A methionine on one of the target's helices lies at the heart of this site, with a strand edge beside it. The target is an unannotated protein from Actinomycetes, possibly a single domain, and the binder is a 74-residue minibinder.

Target sequence: MNTSSVAGLVGTPGISAYVASKWGIRGMTKSAAMDLGPDNIRVFSIHPGAIDTPMSPAGDREPKGQIISRWGKPQEVAKMMLFLVTDASFSTGSEFVIDGGFTAR

Starting binder: MEKEIRFNYEGKEVTIIAEKEEDHYTLSVFVKDLETGERVHPADVADELIAKLLEAVAAFDLDEDAIIEVVNEN

All structures and binding changes here are computed, and none has been confirmed by measurement. Each variant mutates the baseline, the best binder so far.

## Variant 1

Binder loop residue L62 rests on target P74. If I introduce L62→F, does predicted binding go down?

Result: Yes, it drops sharply. No reliable pose emerges, so the contacts cannot say why.

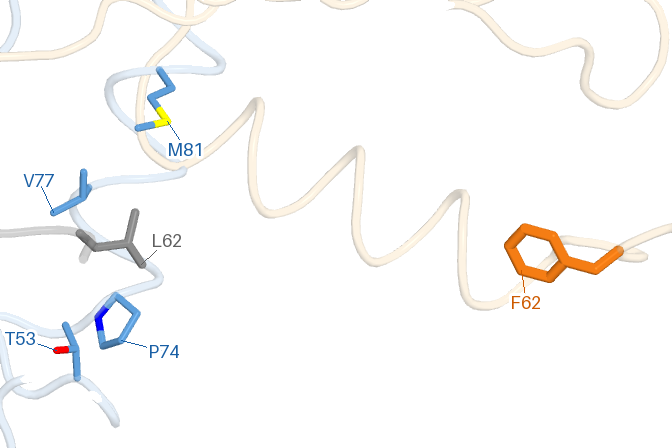
L62→F overlaid near target T53, P74 and V77, with the old side chain gray, the new orange and the target's residues blue. In every panel, a dashed line is a polar contact in that particular model; the discussion ignores those that don't recur across predictions.

## Variant 2

Binder helix residue A43 touches target T86. In the model, does A43→S tighten or loosen the complex?

Result: Neither; it is about unchanged. Serine only grazes T86, suggesting that this contact matters little.

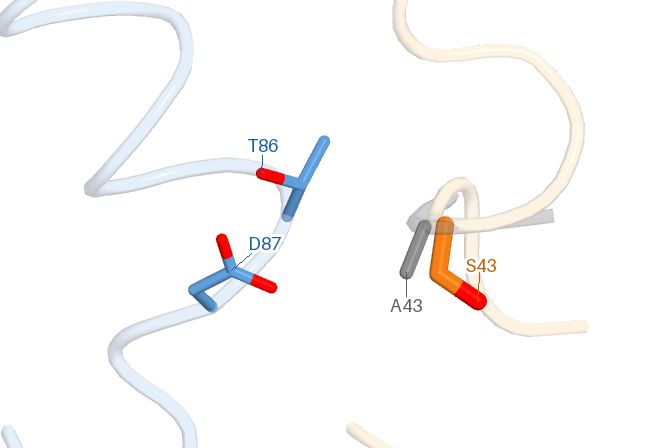
A43→S beside target T86 and D87.

## Variant 3

Binder L54, in the helix, covers target P74 and A78; in the loop, L62 meets P74 and E64 grazes target I46 and P48. Is L54→R/L62→H/E64→I predicted to be a poorer binder?

Result: Yes, a poorer binder, in a different pose. The arginine pairs with target D87, the histidine has no stable partner and the isoleucine reaches target A78. Losing both leucines around P74 may dislodge the binder.

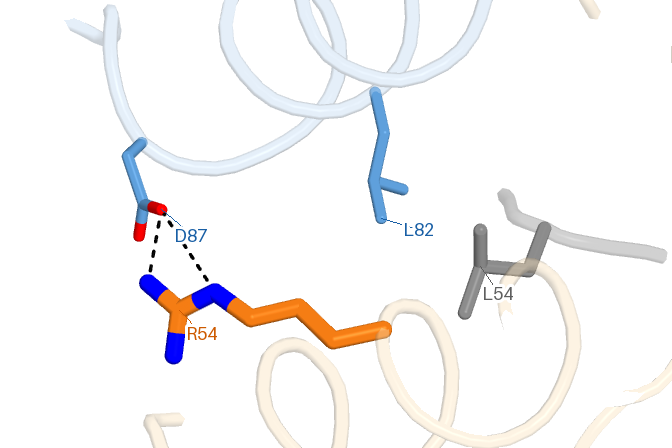
L54→R with target L82 and D87.

## Variant 4

Binder A43 touches target T86, loop residue A59 has no lasting contact, and L62 meets target P74. Does A43→H/A59→M/L62→F lose predicted affinity?

Result: Yes, a great deal. The pose is again uncertain, and L62→F, as harmful alone, could account for it.

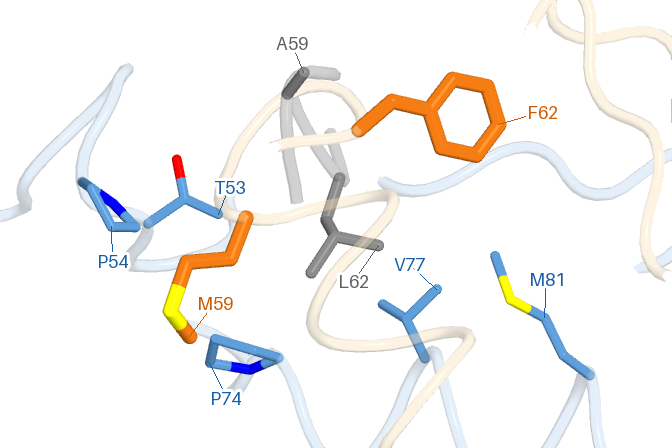
L62→F and A59→M overlaid near target T53, P54 and P74.

## Variant 5

Binder A59 is free, while on the pairing strand E69 touches target V43 and V70 touches target R42 and V85. Does A59→E/E69→D/V70→A gain or lose modelled affinity?

Result: Neither; affinity is roughly conserved. The glutamate skims target M55 and the aspartate adds target I41. Alanine keeps V85 and the backbone hydrogen bond to R42, which may suffice.

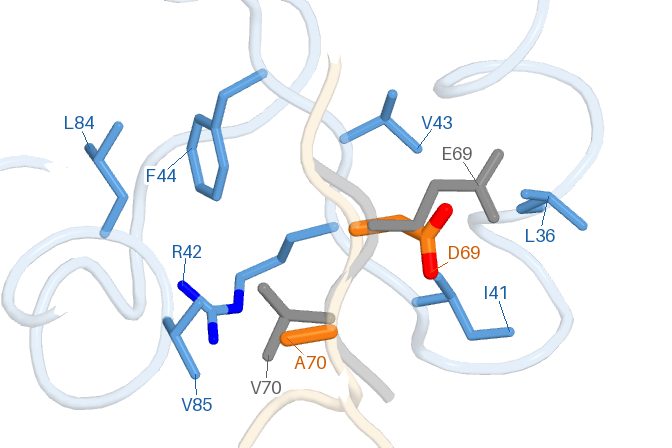
V70→A and E69→D near target R42, V43 and V85.

## Variant 6

Binder loop residue H24 touches target I25; in the helix, P42 meets target V85 and A46 grazes target L82 and T86. With H24→Y/P42→L/A46→S, does computed binding go down?

Result: Yes, it drops. Without a dependable pose, the cause remains open.

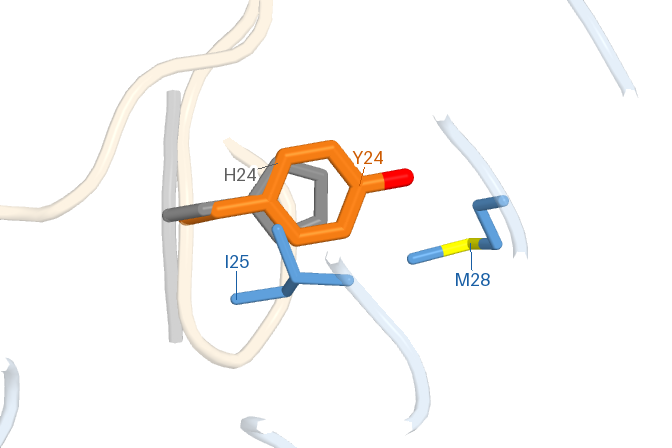
H24→Y near target I25 and M28.

## Variant 7

Binder H24 touches target I25. On the strand, I68 bonds to the backbone of target F44 and lies against target I46 and M81. Does H24→Y/I68→T tighten or loosen the modelled complex?

Result: It loosens the complex, and the pose shifts. Tyrosine reaches target T3 and S4, while threonine holds nothing steadily. A small polar side chain probably suits this greasy patch poorly, though tyrosine may share the blame.

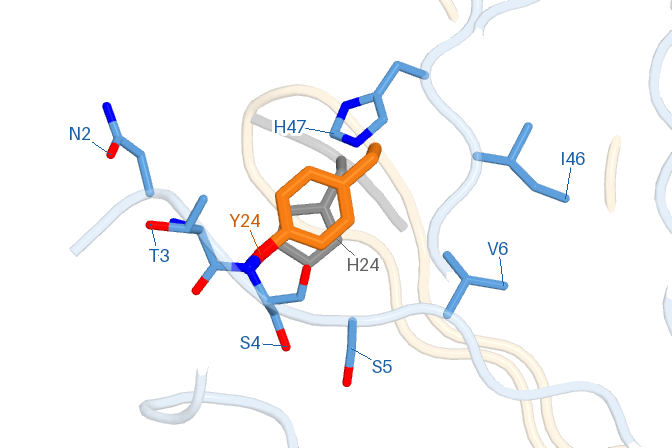
H24→Y near target T3 and S4.

## Variant 8

Just past the strand, binder N72 hydrogen-bonds to target R42 and the backbone of target N40. Is N72→D expected to be a poorer binder?

Result: No, it is a better binder and becomes the baseline. Aspartate keeps the backbone bond and forms a salt bridge with R42. Adding complementary charge without changing size likely explains the gain.

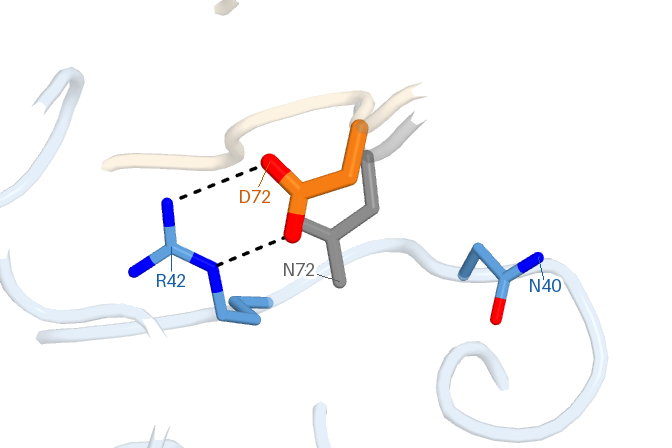
N72→D with target N40 and R42.

## Variant 9

Binder helix residue L53 sits on target M81 and L82. Does L53→F lose predicted affinity?

Result: Yes, affinity is lost. The ring also reaches target V85, but binder I50 leaves target A78. Extra bulk may disturb how the helix seats.

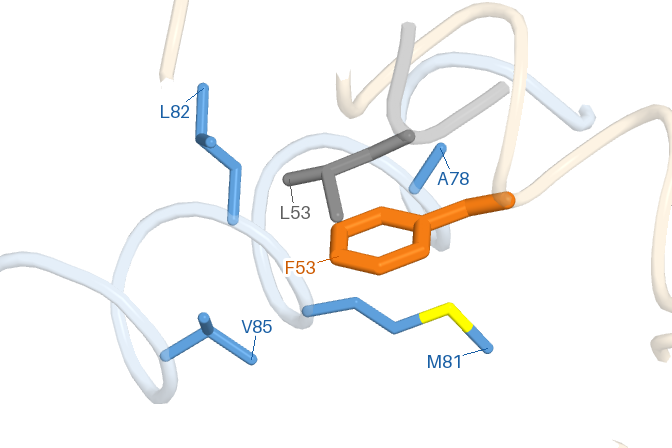
L53→F among target A78, M81, L82 and V85.

## Variant 10

On the binder strand, I67 touches target I25 and M28, and V71 touches target I41; E73, in the tail, brushes target N40. Does I67→D/V71→L/E73→K gain or lose computed affinity?

Result: It loses heavily, with no trustworthy pose. A charge facing nonpolar I25 and M28 is a plausible cause, though it is not tested alone.

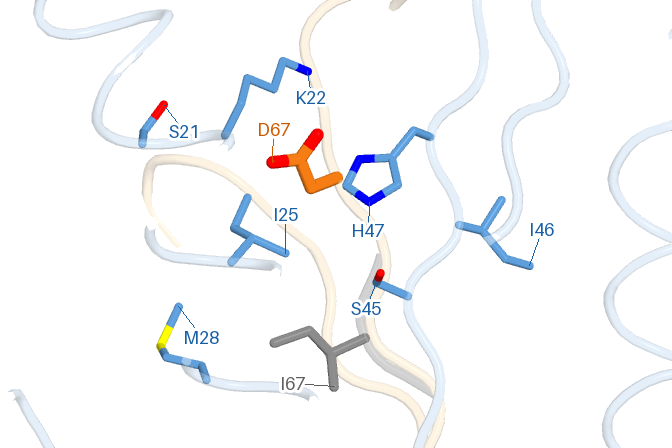
I67→D overlaid near target I25 and M28.

## Variant 11

Binder loop residue D23 now only brushes target S21 and I25. If I introduce D23→P, does predicted binding go down?

Result: No, it holds steady. Proline still skims I25, so the acid here seems dispensable.

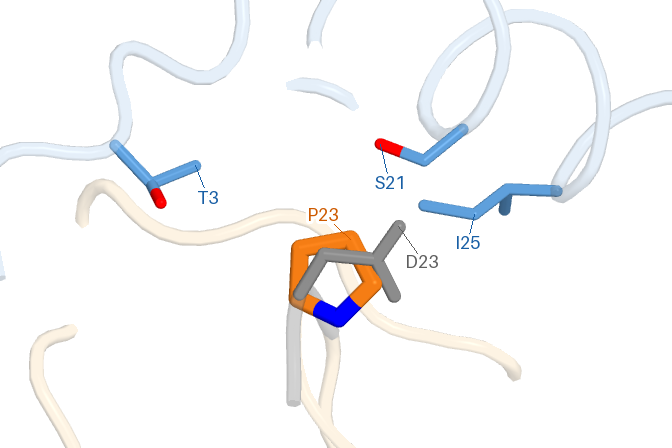
D23→P near target S21 and I25.

## Variant 12

Binder L62 now touches target T53 and P74, and E64 grazes target I46 and P48. In the model, does L62→F/E64→K tighten or loosen the complex?

Result: It tightens the complex, giving a new baseline. The ring adds target V77, while lysine remains peripheral. Since L62→F was harmful earlier, any benefit from it apparently depends on K64, D72 or both; the contacts do not show how.

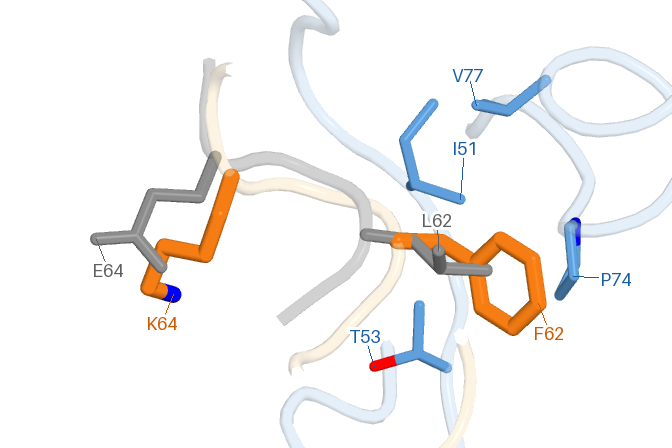
L62→F and E64→K near target T53, P74 and V77.

## Variant 13

Binder I68 lies against target F44, I46 and M81. Is I68→L predicted to be a poorer binder?

Result: No, an equivalent binder, and the baseline stays. Leucine trades I46 for target L84 and V85 and keeps the backbone bond. Either hydrophobic shape seems to fit.

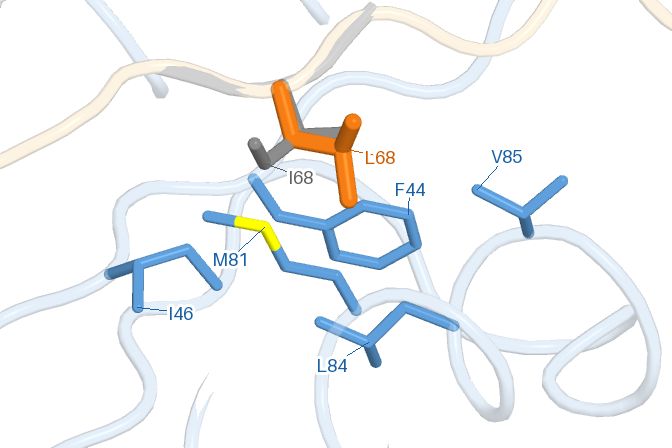
I68→L among target F44, I46, M81, L84 and V85.

## Variant 14

Binder V70 touches target R42, F44 and V85. Does V70→Q lose modelled affinity?

Result: Yes, affinity is lost. Glutamine keeps the backbone bond and V85 but no longer packs against R42 or F44. Alanine was tolerated in variant 5, so length or polarity is the likelier problem than lost contact.

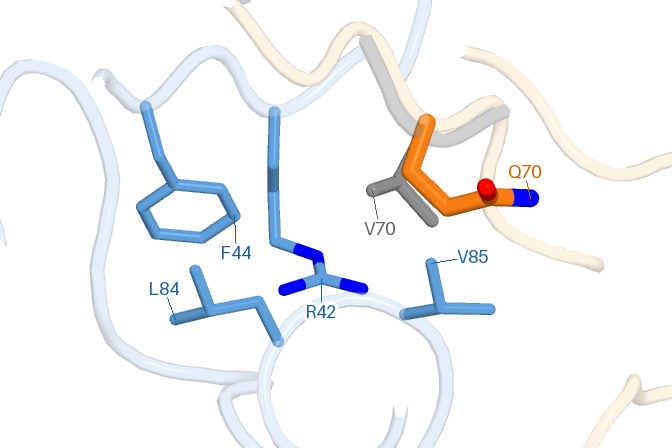
V70→Q near target R42, F44 and V85.

## Variant 15

Binder loop residue E22 has no regular partner; in the helix, A46 touches target T86 and L54 covers target P74, Q75 and A78. Does E22→Q/A46→W/L54→Y gain or lose predicted affinity?

Result: It loses a great deal. Glutamine stays free, tryptophan adds target L82, and tyrosine gives up A78. Two large rings may crowd the helix face.

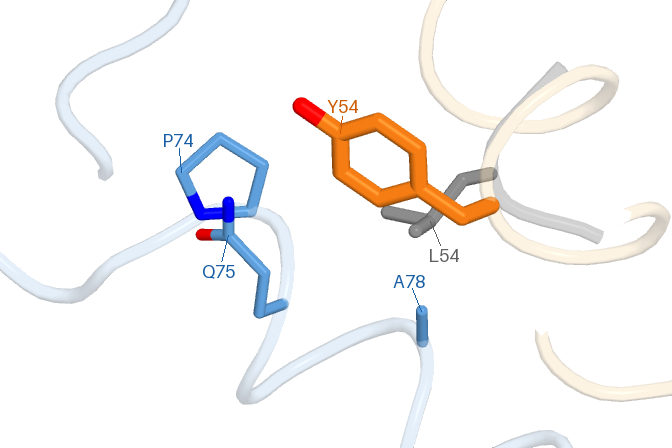
L54→Y near target P74, Q75 and A78.

## Variant 16

Binder V29, on another strand, touches target V85, and E69 touches target V43. With V29→M/E69→I, does computed binding go down?

Result: Yes, it drops sharply and the pose shifts. Methionine keeps V85, but the new isoleucine takes up the contacts with target F44, I46 and M81 that binder I68 made. The strand seems to slip out of register.

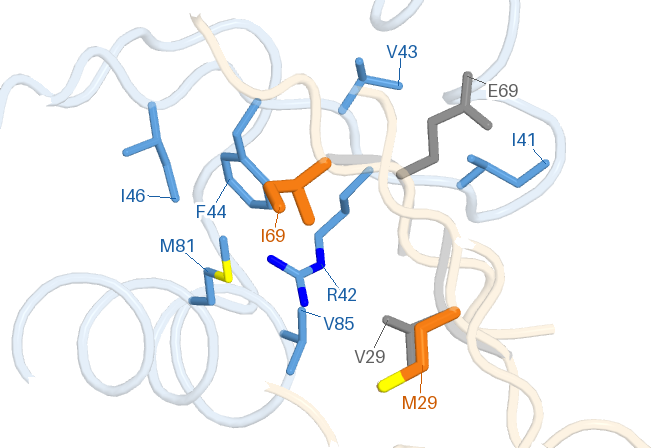
E69→I and V29→M near target F44, I46, M81 and V85.

## Variant 17

In the binder helix, L49 touches target L82 and I50 covers target A78, K79 and L82. Binder loop residue D61 hydrogen-bonds to target T53 and S56. Does L49→I/I50→R/D61→N tighten or loosen the modelled complex?

Result: It loosens the complex. The isoleucine disengages, the arginine turns to target D87, and the asparagine loses both bonds. That new salt bridge apparently cannot repay the lost contacts.

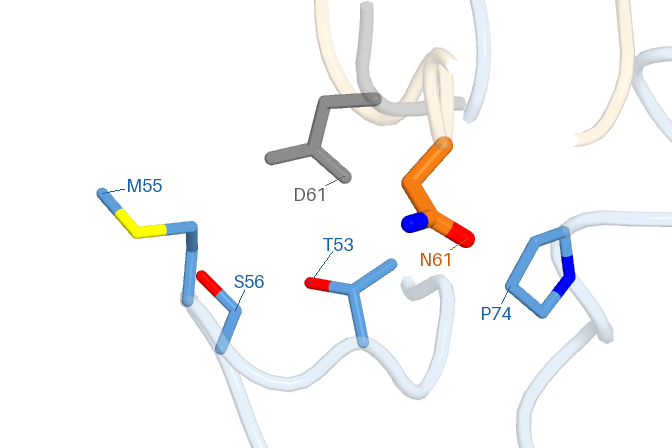
D61→N near target T53, S56 and P74.

## Variant 18

Binder loop residue D65 touches target I25 and H47, A66 bonds to the backbone of target I46, and I68 lies on target F44, I46 and M81. Is D65→P/A66→I/I68→L expected to be a poorer binder?

Result: No, it is a better binder and becomes the baseline. Proline keeps its partners, isoleucine adds M81, and leucine adds target L84 and V85. I68→L alone was neutral, so the gain probably needs fuller packing at 66, a stiffer loop at 65, or both.

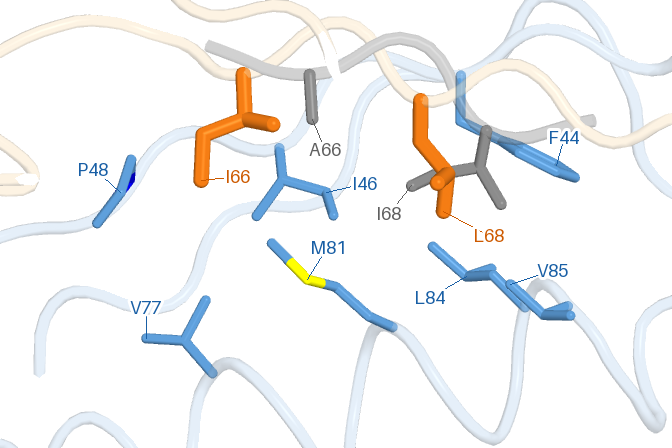
I68→L and A66→I near target I46, M81, L84 and V85.

## Variant 19

Binder loop residue H41 brushes target V85 and T86, E69 skims target I41 and its surroundings, and D72 pairs with target R42. Does H41→Y/E69→D/D72→E lose predicted affinity?

Result: Yes, a great deal. Tyrosine settles on T86 while binder P42 and A43 lose their contacts, and the longer glutamate loses the R42 salt bridge. E69→D, still peripheral, was tolerated in variant 5, so the other two mutations are likelier causes.

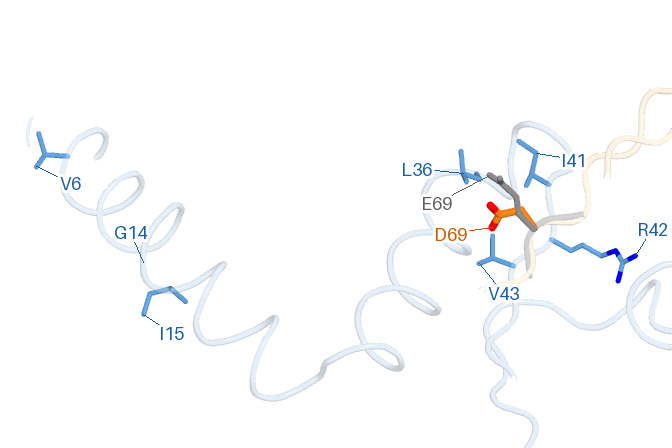
E69→D near target I41, R42 and V43.

## What the target wants

The best design is variant 18, carrying L62→F/E64→K/D65→P/A66→I/I68→L/N72→D. It is predicted to bind far better than the start, with a confidently modelled interface.

Final binder: MEKEIRFNYEGKEVTIIAEKEEDHYTLSVFVKDLETGERVHPADVADELIAKLLEAVAAFDFDKPIILEVVDEN

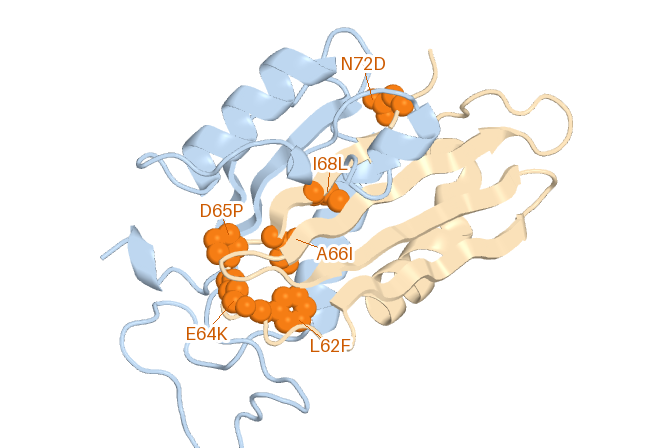
The final complex, with the target pale blue, the binder pale orange and the mutated side chains as orange spheres.

The predictions favor a binder strand whose positions 66, 68, 70 and 72 pair with the backbone of target I46, F44, R42 and N40. They favor branched hydrophobic side chains at 66 and 68 against target M81, a small nonpolar one at 70, and aspartate at 72 facing R42. On the binder helix, aliphatic residues at 49, 50, 53 and 54 cover the target surface from P74 to L82. In the loop, the best design has proline at 65 and phenylalanine at 62, though that ring succeeds only alongside K64 and D72.

The models disfavor a ring at binder position 53 and glutamine at 70. Less certainly, because these came in combinations, they argue against rings at 46 and 54, arginine at 50 or 54, polar residues at 67 and 68, isoleucine at 69 and a longer acid at 72.